# Fitting a nanobody to a helical patch on SecD

The surface this nanobody covers is mostly helical, with small glycine and alanine residues and an exposed leucine bordered by charged side chains. It belongs to the preprotein translocase subunit SecD from Burkholderiales, and the sequence shown may be a single domain of that protein.

Target sequence: MHAEDILPDTHDHVERHGVRIRKGTVGAFLANSRLWLDPACPVGQRRAAESALLRDAPALRALGLFDVLTPRDPGLRRLLDLG

Starting nanobody: EVQLVESGGGLVQPGGSLRLSCAASGRTSLTTLMAWFRQAPGQEREFVAGIDLLFGETLYADSVRGRFTNSRDNSKNTLYLQMNSLRAEDTAVYYCAASLVYDPDRIRTPSHYAYWGQGTLVTVSS

A model of the two together, with the target as the first chain:
Amino acid sequence: MHAEDILPDTHDHVERHGVRIRKGTVGAFLANSRLWLDPACPVGQRRAAESALLRDAPALRALGLFDVLTPRDPGLRRLLDLG
Amino acid sequence: EVQLVESGGGLVQPGGSLRLSCAASGRTSLTTLMAWFRQAPGQEREFVAGIDLLFGETLYADSVRGRFTNSRDNSKNTLYLQMNSLRAEDTAVYYCAASLVYDPDRIRTPSHYAYWGQGTLVTVSS
Repeated sequence: MHAEDILPDTHDHVERHGVRIRKGTVGAFLANSRLWLDPACPVGQRRAAESALLRDAPALRALGLFDVLTPRDPGLRRLLDLG
Repeated sequence: EVQLVESGGGLVQPGGSLRLSCAASGRTSLTTLMAWFRQAPGQEREFVAGIDLLFGETLYADSVRGRFTNSRDNSKNTLYLQMNSLRAEDTAVYYCAASLVYDPDRIRTPSHYAYWGQGTLVTVSS
């Protein structure tokens, strides 16, 4: 199975189990996670990153990411309810 | 913090061209979205063009599509807006904006952007 079979280059999202999944969802998660974990992040920006992480979490679950991987950071695991 | 400084505004005749620059400095490595907005007197701030810095895609308002081109020089941390075929209705103060938070559904939304430049005036007039 090639990446194009899952998310063709001409589409910016697909639906899985009633959840919209955007191209680059894992990349977006990494970017917002790095911001959320940054101790120098302003409070307002940290709260915005947190909201983005929580909004994107259903797409990551629909992809099965957390079936095989888990964040190393305990705070991030607590935020995402991943034990 | 991110600092943004726009330049390149001026007076131009209809059908003319200008290139705006937005120089970014500070903690720019965490920036995920940048955009140009404009505001004419008595009007709300309007989305013009945006760039998704994680995936390299650009978006344009329908009113400028085909006439304006957004591009970036990574080596200079500078965002450019090439404006061709200018019209009187393009007259506005143009603002550069940046966000650290990645949310591509809000690239057109001014409240998503935490960092703003001072603006540069573009006047299109005979």

Residues are numbered sequentially along each chain, without an antibody numbering scheme. All three binding loops of the nanobody reach the target. In CDR1, Arg27 forms a salt bridge with target Asp38. In CDR2, Leu54 and Phe55 lie against the stretch from target Gly24 to Ala31. CDR3 supplies a run of contacts from Leu100 to Asp105, including salt bridges from Asp103 to target Arg55 and from Asp105 to target Arg22.

All structures and mutation effects here are computed predictions, not measurements. Each variant is built on, and compared with, the best design so far, called the working design.

## 1. Tyr102 to Gly

Mutating Tyr102 to Gly has an unfavorable predicted effect on binding. This CDR3 tyrosine rests on target Ala28, while its backbone hydrogen-bonds to target Asn32. With glycine, the nanobody cannot be placed reliably, so there are no new contacts to inspect. Glycine removes the side chain and makes the backbone more flexible, and either could unsettle the loop. Tyrosine stays.

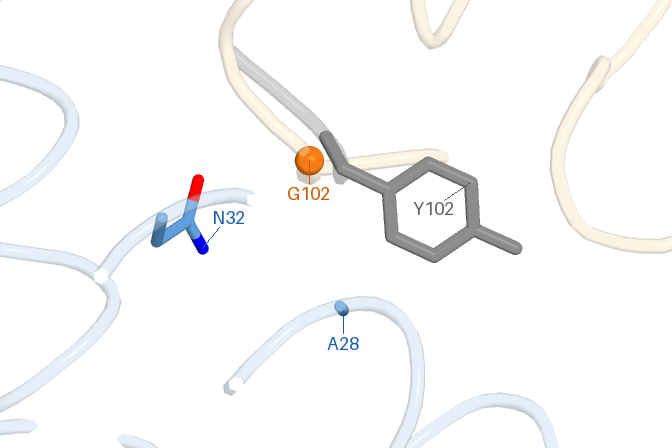
Tyr102 to Gly, with the old side chain in gray, the new residue in orange, and target Ala28 and Asn32 in blue. Dashes in these pictures mark polar contacts in a single prediction; the text follows the consensus of the predictions, so the two can differ.

## 2. Phe55 to Asn

I'd call Phe55 to Asn neutral for predicted binding. The CDR2 phenylalanine covers target Gly24 and Gly27, whereas the smaller, polar asparagine finds no lasting partner. Since those contacts disappear at no evident cost, the ring probably contributes little. The working design is unchanged.

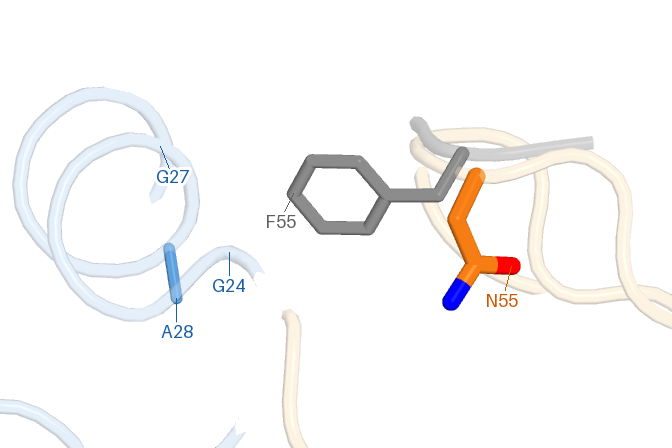
Phe55 to Asn, beside target Gly24, Gly27 and Ala28.

## 3. Leu100 to Met

Predicted affinity after Leu100 to Met turns out about the same. Methionine keeps this CDR3 position against target Leu35 and also reaches target Gln45. However, the nanobody shifts, separating its Phe55 from target Gly27 and its Val101 from target Leu35. The gain and losses may cancel, and the mutation is not adopted.

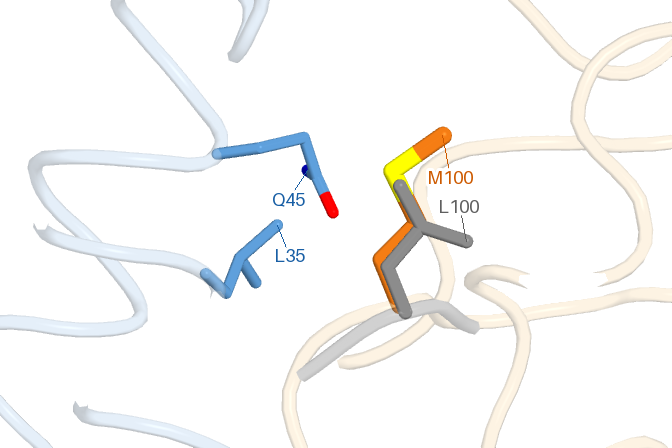
Leu100 to Met, with target Leu35 and Gln45.

## 4. Phe55 to Ile

For Phe55 to Ile, the predicted effect on binding is favorable. Isoleucine gives up target Gly24 and Gly27 and leans on target Lys23, whose long hydrocarbon stem can suit a nonpolar neighbor. Binder Glu57 gains a salt bridge to the same lysine. Binder Leu54 now meets target Ala28 and binder Ala114 meets target Gln45, although binder Val101 leaves target Ala49.

The benefit may come from this wider adjustment as much as from the isoleucine itself. Ile55 enters the working design.

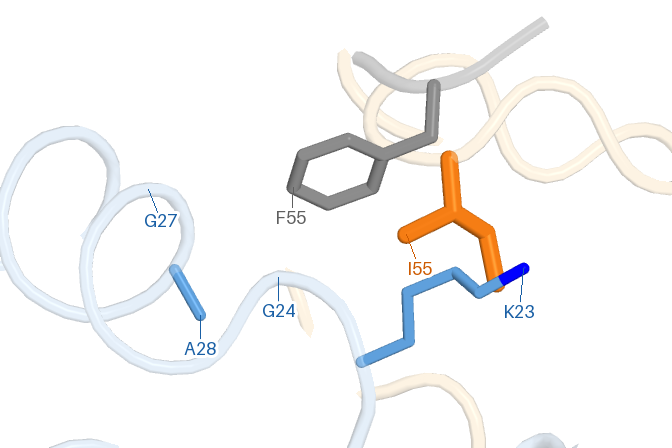
Phe55 to Ile, near target Lys23, Gly24, Gly27 and Ala28.

## 5. Tyr102 to Arg

I'd call Tyr102 to Arg a loss for predicted binding. Arginine retains the contacts with target Ala28 and Asn32 and adds a hydrogen bond to the backbone of target Lys23. Binder Leu100 and Val101 gain contacts too.

Against that, binder Arg106 comes close to target Arg55, another positive charge, and binder Tyr115 loses its hydrogen bond and packing with target Gln45. These costs plausibly outweigh the additions, so the variant is dropped.

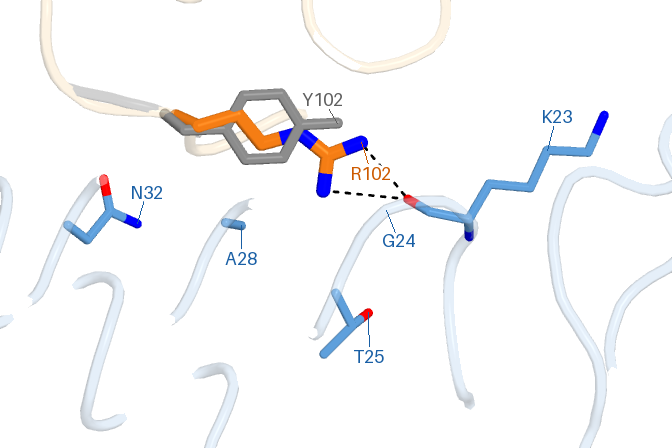
Tyr102 to Arg, with target Lys23, Ala28 and Asn32.

## 6. Leu54 to Tyr

Modelled affinity following Leu54 to Tyr comes out lower. Leucine touches target Ala28, while tyrosine lies over target Gly27 and Ala31, and the nanobody moves. Binder Val101 regains target Ala49, but binder Ile55 and Glu57 let go of target Lys23, and binder Tyr115 loses its hydrogen bond to target Gln45. The ring may be too bulky for CDR2 to sit as before. Leucine remains.

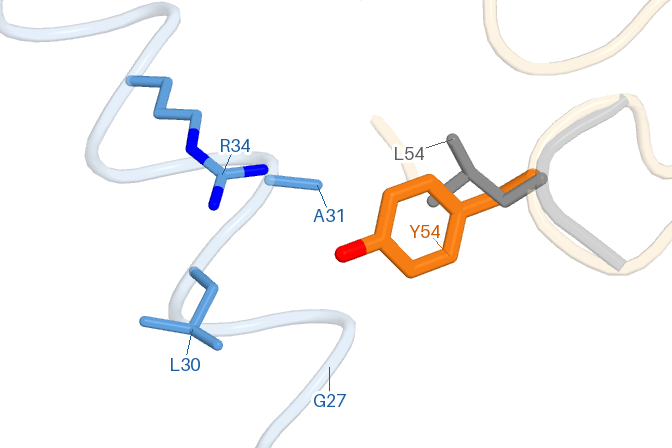
Leu54 to Tyr, with the old binder overlaid on the new pose, near target Gly27, Ala31 and Arg34.

## 7. Val101 to Tyr

The computed effect of Val101 to Tyr is unfavorable for binding. In CDR3, valine nestles among target Leu35, Gln45 and Ala48. Tyrosine instead contacts target Ala48 and Ala49. Binder Leu54 picks up target Ala31, but binder Ala114 and Tyr115 both lose target Gln45. A compact side chain seems to fit here without displacing its neighbors, and valine is retained.

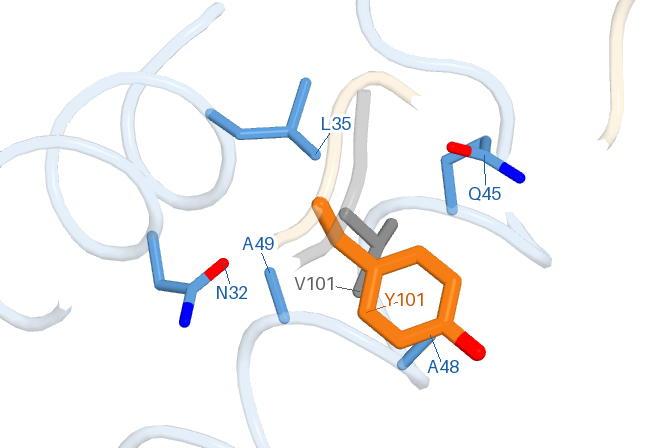
Val101 to Tyr, among target Leu35, Gln45, Ala48 and Ala49.

## 8. Leu100 to Lys

I'd count Leu100 to Lys a winner for predicted binding. Both side chains lie against target Leu35, so the contacts do not explain the gain. One possibility is that lysine packs with its hydrocarbon stem while its charged tip stays comfortably in water, a combination that neither leucine nor methionine offers. Lys100 joins Ile55 in the working design.

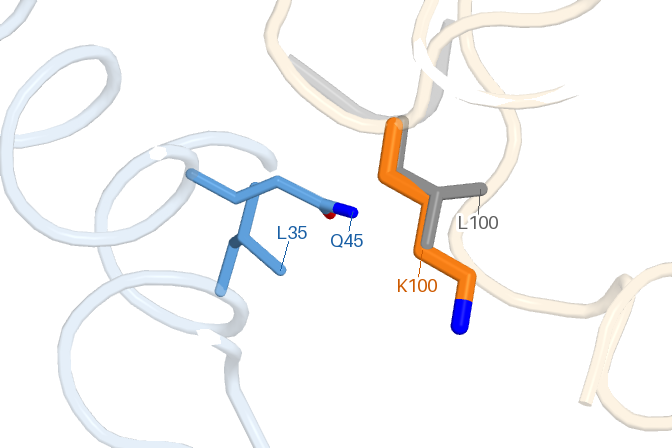
Leu100 to Lys, beside target Leu35 and Gln45.

## 9. Glu57 to Asp

Expected affinity after Glu57 to Asp is essentially unchanged. Aspartate keeps the negative charge but is one carbon shorter, and the CDR2 salt bridge to target Lys23 dwindles to a glancing contact. The bridge therefore seems to be worth little, as is common for charge pairs exposed to water. The working design keeps glutamate.

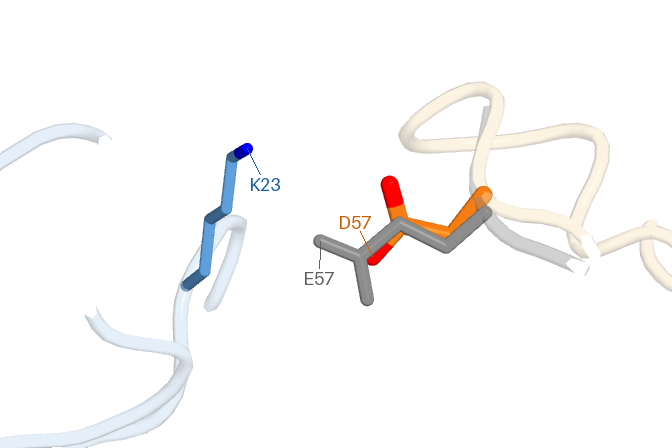
Glu57 to Asp, with target Lys23.

## 10. Lys100 to Met and Tyr102 to His

Together, Lys100 to Met and Tyr102 to His are predicted to be unfavorable for binding. Methionine still touches target Leu35. Histidine preserves the contacts with target Ala28 and Asn32 and adds a hydrogen bond to target Arg22.

That arginine loses its salt bridge with binder Asp105, and binder Glu57 parts from target Lys23, while binder Val101 gains target Ala49. The exchange may be a poor one, but neither mutation can be blamed separately. Both are discarded.

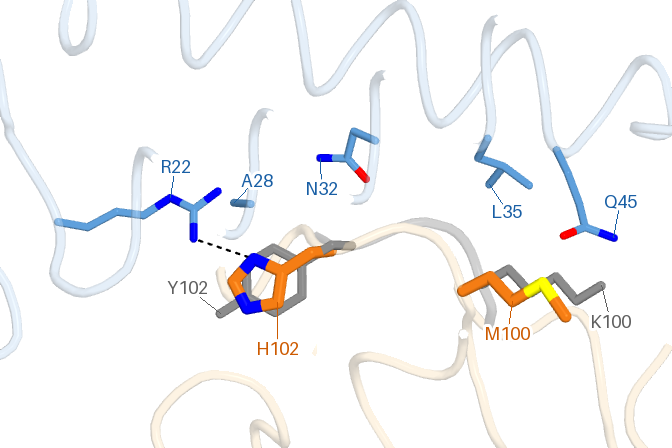
Lys100 to Met and Tyr102 to His, with target Arg22, Ala28, Asn32 and Leu35.

## 11. Leu30 to Tyr

I'd call Leu30 to Tyr a heavy loss for predicted binding. In the working design, this CDR1 leucine lies across target Arg34 and Leu35. Tyrosine keeps only the arginine. Its long, flat ring probably cannot reproduce the close nonpolar fit of one leucine against another, and the mutation is left behind.

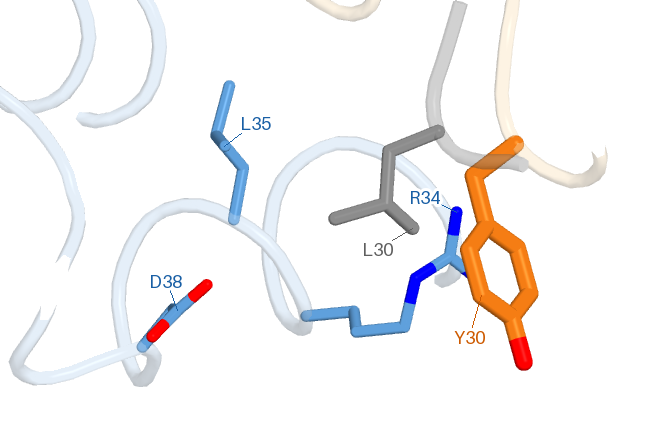
Binder Leu30 to Tyr, near target Arg34, Leu35 and Asp38.

## 12. Leu54 to Trp

Computed affinity following Leu54 to Trp turns out lower. Leucine here touches target Ala28 and Ala31, and tryptophan covers target Gly27 and Ala31. Binder Leu30 gains target Asp38, but binder Ile55 loses target Lys23, just as it does with tyrosine at position 54. The repetition suggests that large rings here disturb the neighboring residue's packing. Tryptophan is not kept.

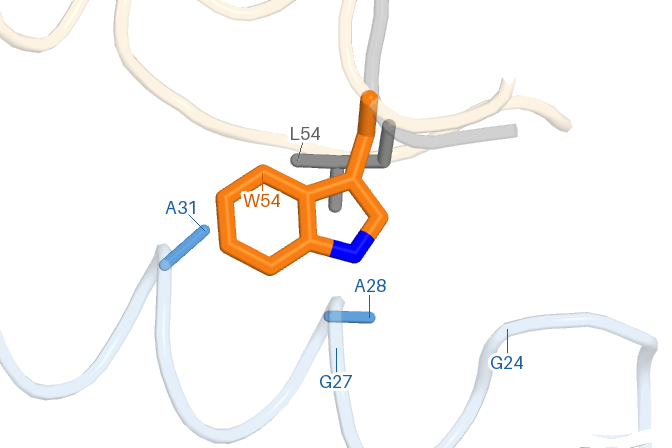
Leu54 to Trp, with target Gly24, Gly27, Ala28 and Ala31.

## 13. Tyr115 to Ser

The predicted effect of Tyr115 to Ser is strongly unfavorable for binding. At the end of CDR3, tyrosine both presses against target Gln45 and hydrogen-bonds to it. Serine also carries a hydroxyl but makes no stable contact, presumably because it lacks the ring's reach and surface. Tyr115 stays in place.

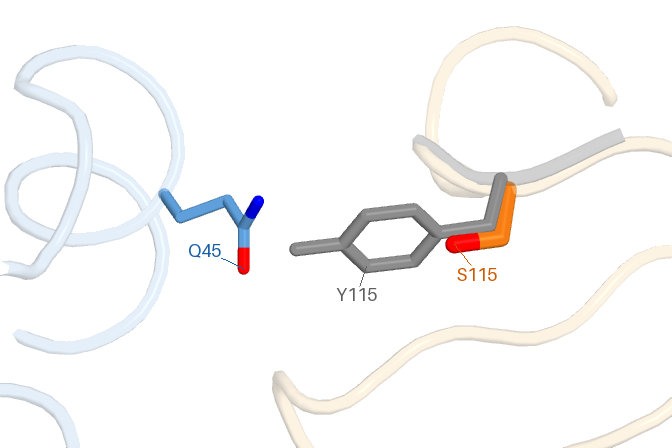
Tyr115 to Ser, beside target Gln45.

## 14. Leu30 to Ile

I'd judge Leu30 to Ile a setback for modelled binding. Isoleucine matches leucine in size and is similarly nonpolar, yet it holds on to neither target Arg34 nor Leu35. It branches closer to the backbone, so this result, like the tyrosine variant, suggests that the site is sensitive to shape. The working design keeps Leu30.

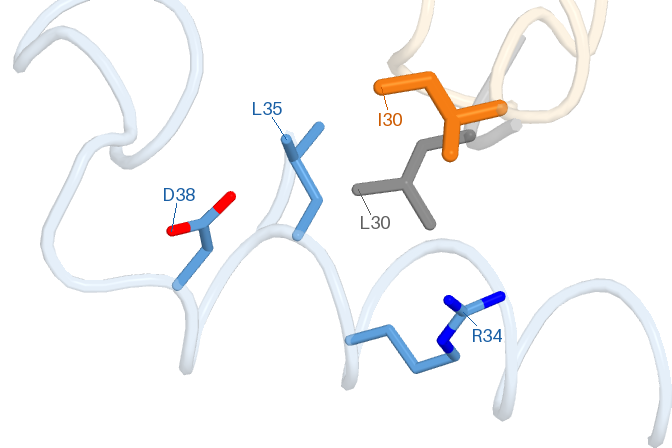
Binder Leu30 to Ile, with target Arg34, Leu35 and Asp38.

## 15. Lys100 to Thr and Tyr115 to His

Predicted affinity after Lys100 to Thr with Tyr115 to His is far lower. The original residues engage target Leu35 and Gln45, respectively, but the variant's placement is too uncertain to show what replaces those contacts. The earlier serine result makes the loss of Tyr115 a reasonable suspect, although threonine may also contribute. Neither is carried forward.

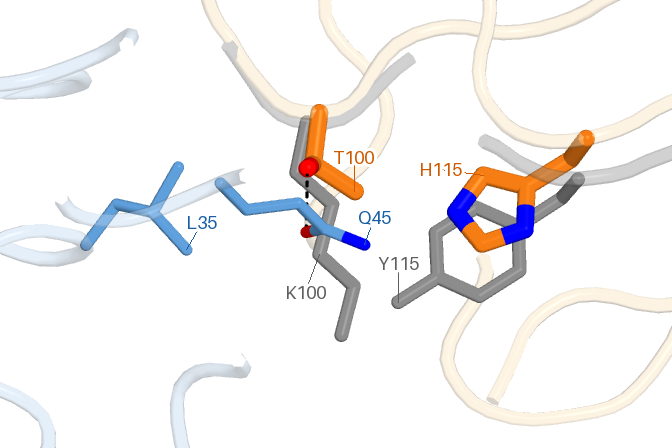
Lys100 to Thr and Tyr115 to His, with target Leu35 and Gln45.

## 16. Tyr102 to Thr and Asp105 to Ser

Combining Tyr102 to Thr with Asp105 to Ser has an unfavorable computed effect on binding. Threonine maintains the contacts with target Ala28 and Asn32. Uncharged serine cannot form the salt bridge to target Arg22 and only grazes target Arg55. The missing charge, the missing ring or both could be responsible, and the pair is set aside.

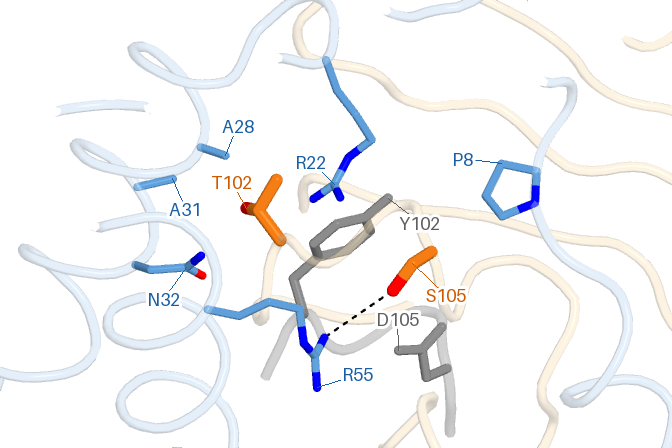
Tyr102 to Thr and Asp105 to Ser, near target Arg22, Ala28, Asn32 and Arg55.

## 17. Arg27 to Tyr and Tyr102 to His

I'd call Arg27 to Tyr plus Tyr102 to His a losing pair for predicted binding. In CDR1, tyrosine gives up the salt bridge to target Asp38 and finds no consistent replacement. Histidine keeps target Ala28 and Asn32. As in the other His102 variant, binder Val101 gains target Ala49 and binder Glu57 loses target Lys23. The cost cannot be divided between the mutations, and neither is adopted.

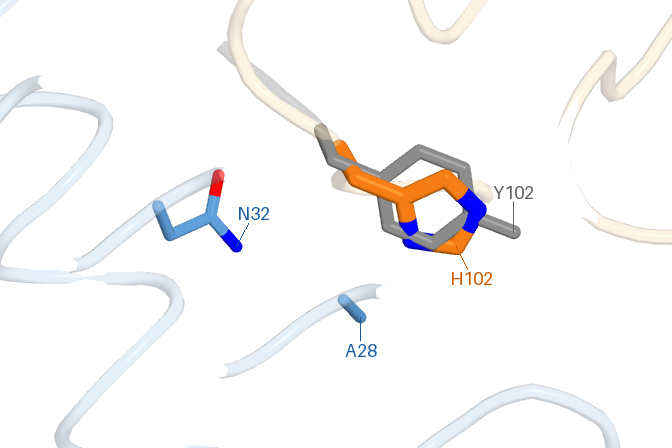
The Tyr102 to His mutation, with target Ala28 and Asn32.

## 18. Thr31 to Ile and Leu54 to Ile

Modelled affinity following Thr31 to Ile and Leu54 to Ile turns out higher. Binder position 31, in CDR1, has no persistent target contact before or after. At position 54, isoleucine keeps target Ala31 and trades target Ala28 for Gly27. Unlike the aromatic replacements, it leaves binder Ile55 against target Lys23. Binder Leu30 also gains target Asp38.

Ile54 may fit the helix better, or Ile31 may help position its neighbor Leu30, but neither is tested alone. Both enter the working design.

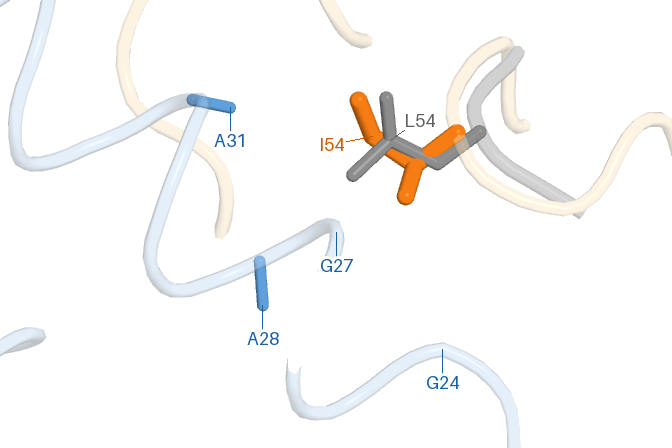
The Leu54 to Ile mutation, with target Gly24, Gly27, Ala28 and Ala31.

## 19. Tyr102 to Gln

For Tyr102 to Gln, the expected effect on binding is strongly unfavorable. Glutamine preserves the packing with target Ala28 and the backbone hydrogen bond to target Asn32, while binder Leu30 slips away from target Asp38. That small change hardly explains so large a drop. The rigid tyrosine ring may support the loop's shape in a way its replacements cannot. Tyr102 is retained.

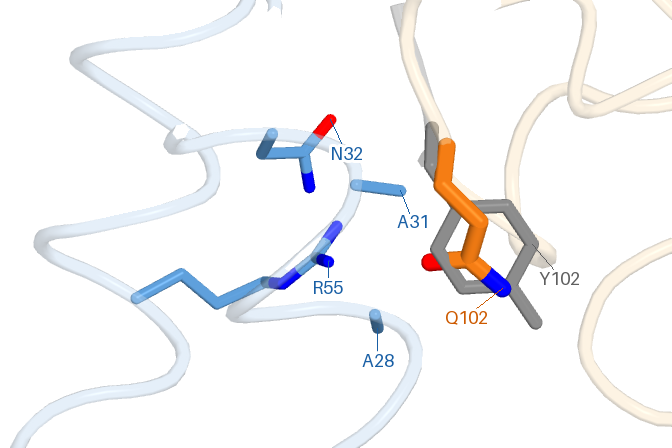
Tyr102 to Gln, near target Ala28, Ala31, Asn32 and Arg55.

## The final design and what the target wants

The best design carries Thr31 to Ile, Leu54 to Ile, Phe55 to Ile and Leu100 to Lys. It is predicted to bind far better than the starting nanobody, and its interface is modelled with confidence.

Final nanobody: EVQLVESGGGLVQPGGSLRLSCAASGRTSLITLMAWFRQAPGQEREFVAGIDLIIGETLYADSVRGRFTNSRDNSKNTLYLQMNSLRAEDTAVYYCAASKVYDPDRIRTPSHYAYWGQGTLVTVSS

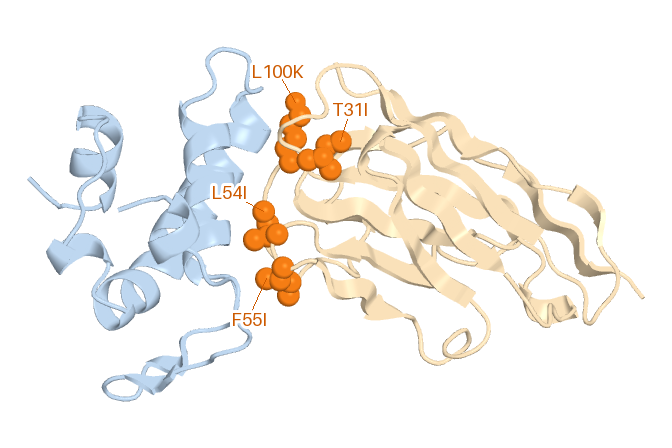
The whole final complex, with the target in pale blue, the nanobody in pale orange, and side chains that differ from the start as orange spheres.

Across the nonpolar parts of this surface, the predictions favor branched aliphatic side chains of particular shapes. Binder Leu30 suits target Arg34 and Leu35, and binder Val101 fits among target Leu35, Gln45 and Ala48. In CDR2, Ile55 suits target Lys23, while Ile54, favored together with binder Ile31, covers target Gly27 and Ala31. At binder position 100, lysine is preferred over leucine beside target Leu35.

The predictions also favor keeping the CDR3 tyrosines, Tyr102 at target Ala28 and Asn32 and Tyr115 at target Gln45. Binder Glu57, Asp103 and Asp105 complement target Lys23, Arg55 and Arg22, respectively, although the Glu57 bridge appears dispensable and the other two are not tested in isolation.

The changes to avoid, by these predictions, are large rings at binder positions 30, 54 and 101, replacement of either of those tyrosines, and even the seemingly conservative switch from leucine to isoleucine at position 30.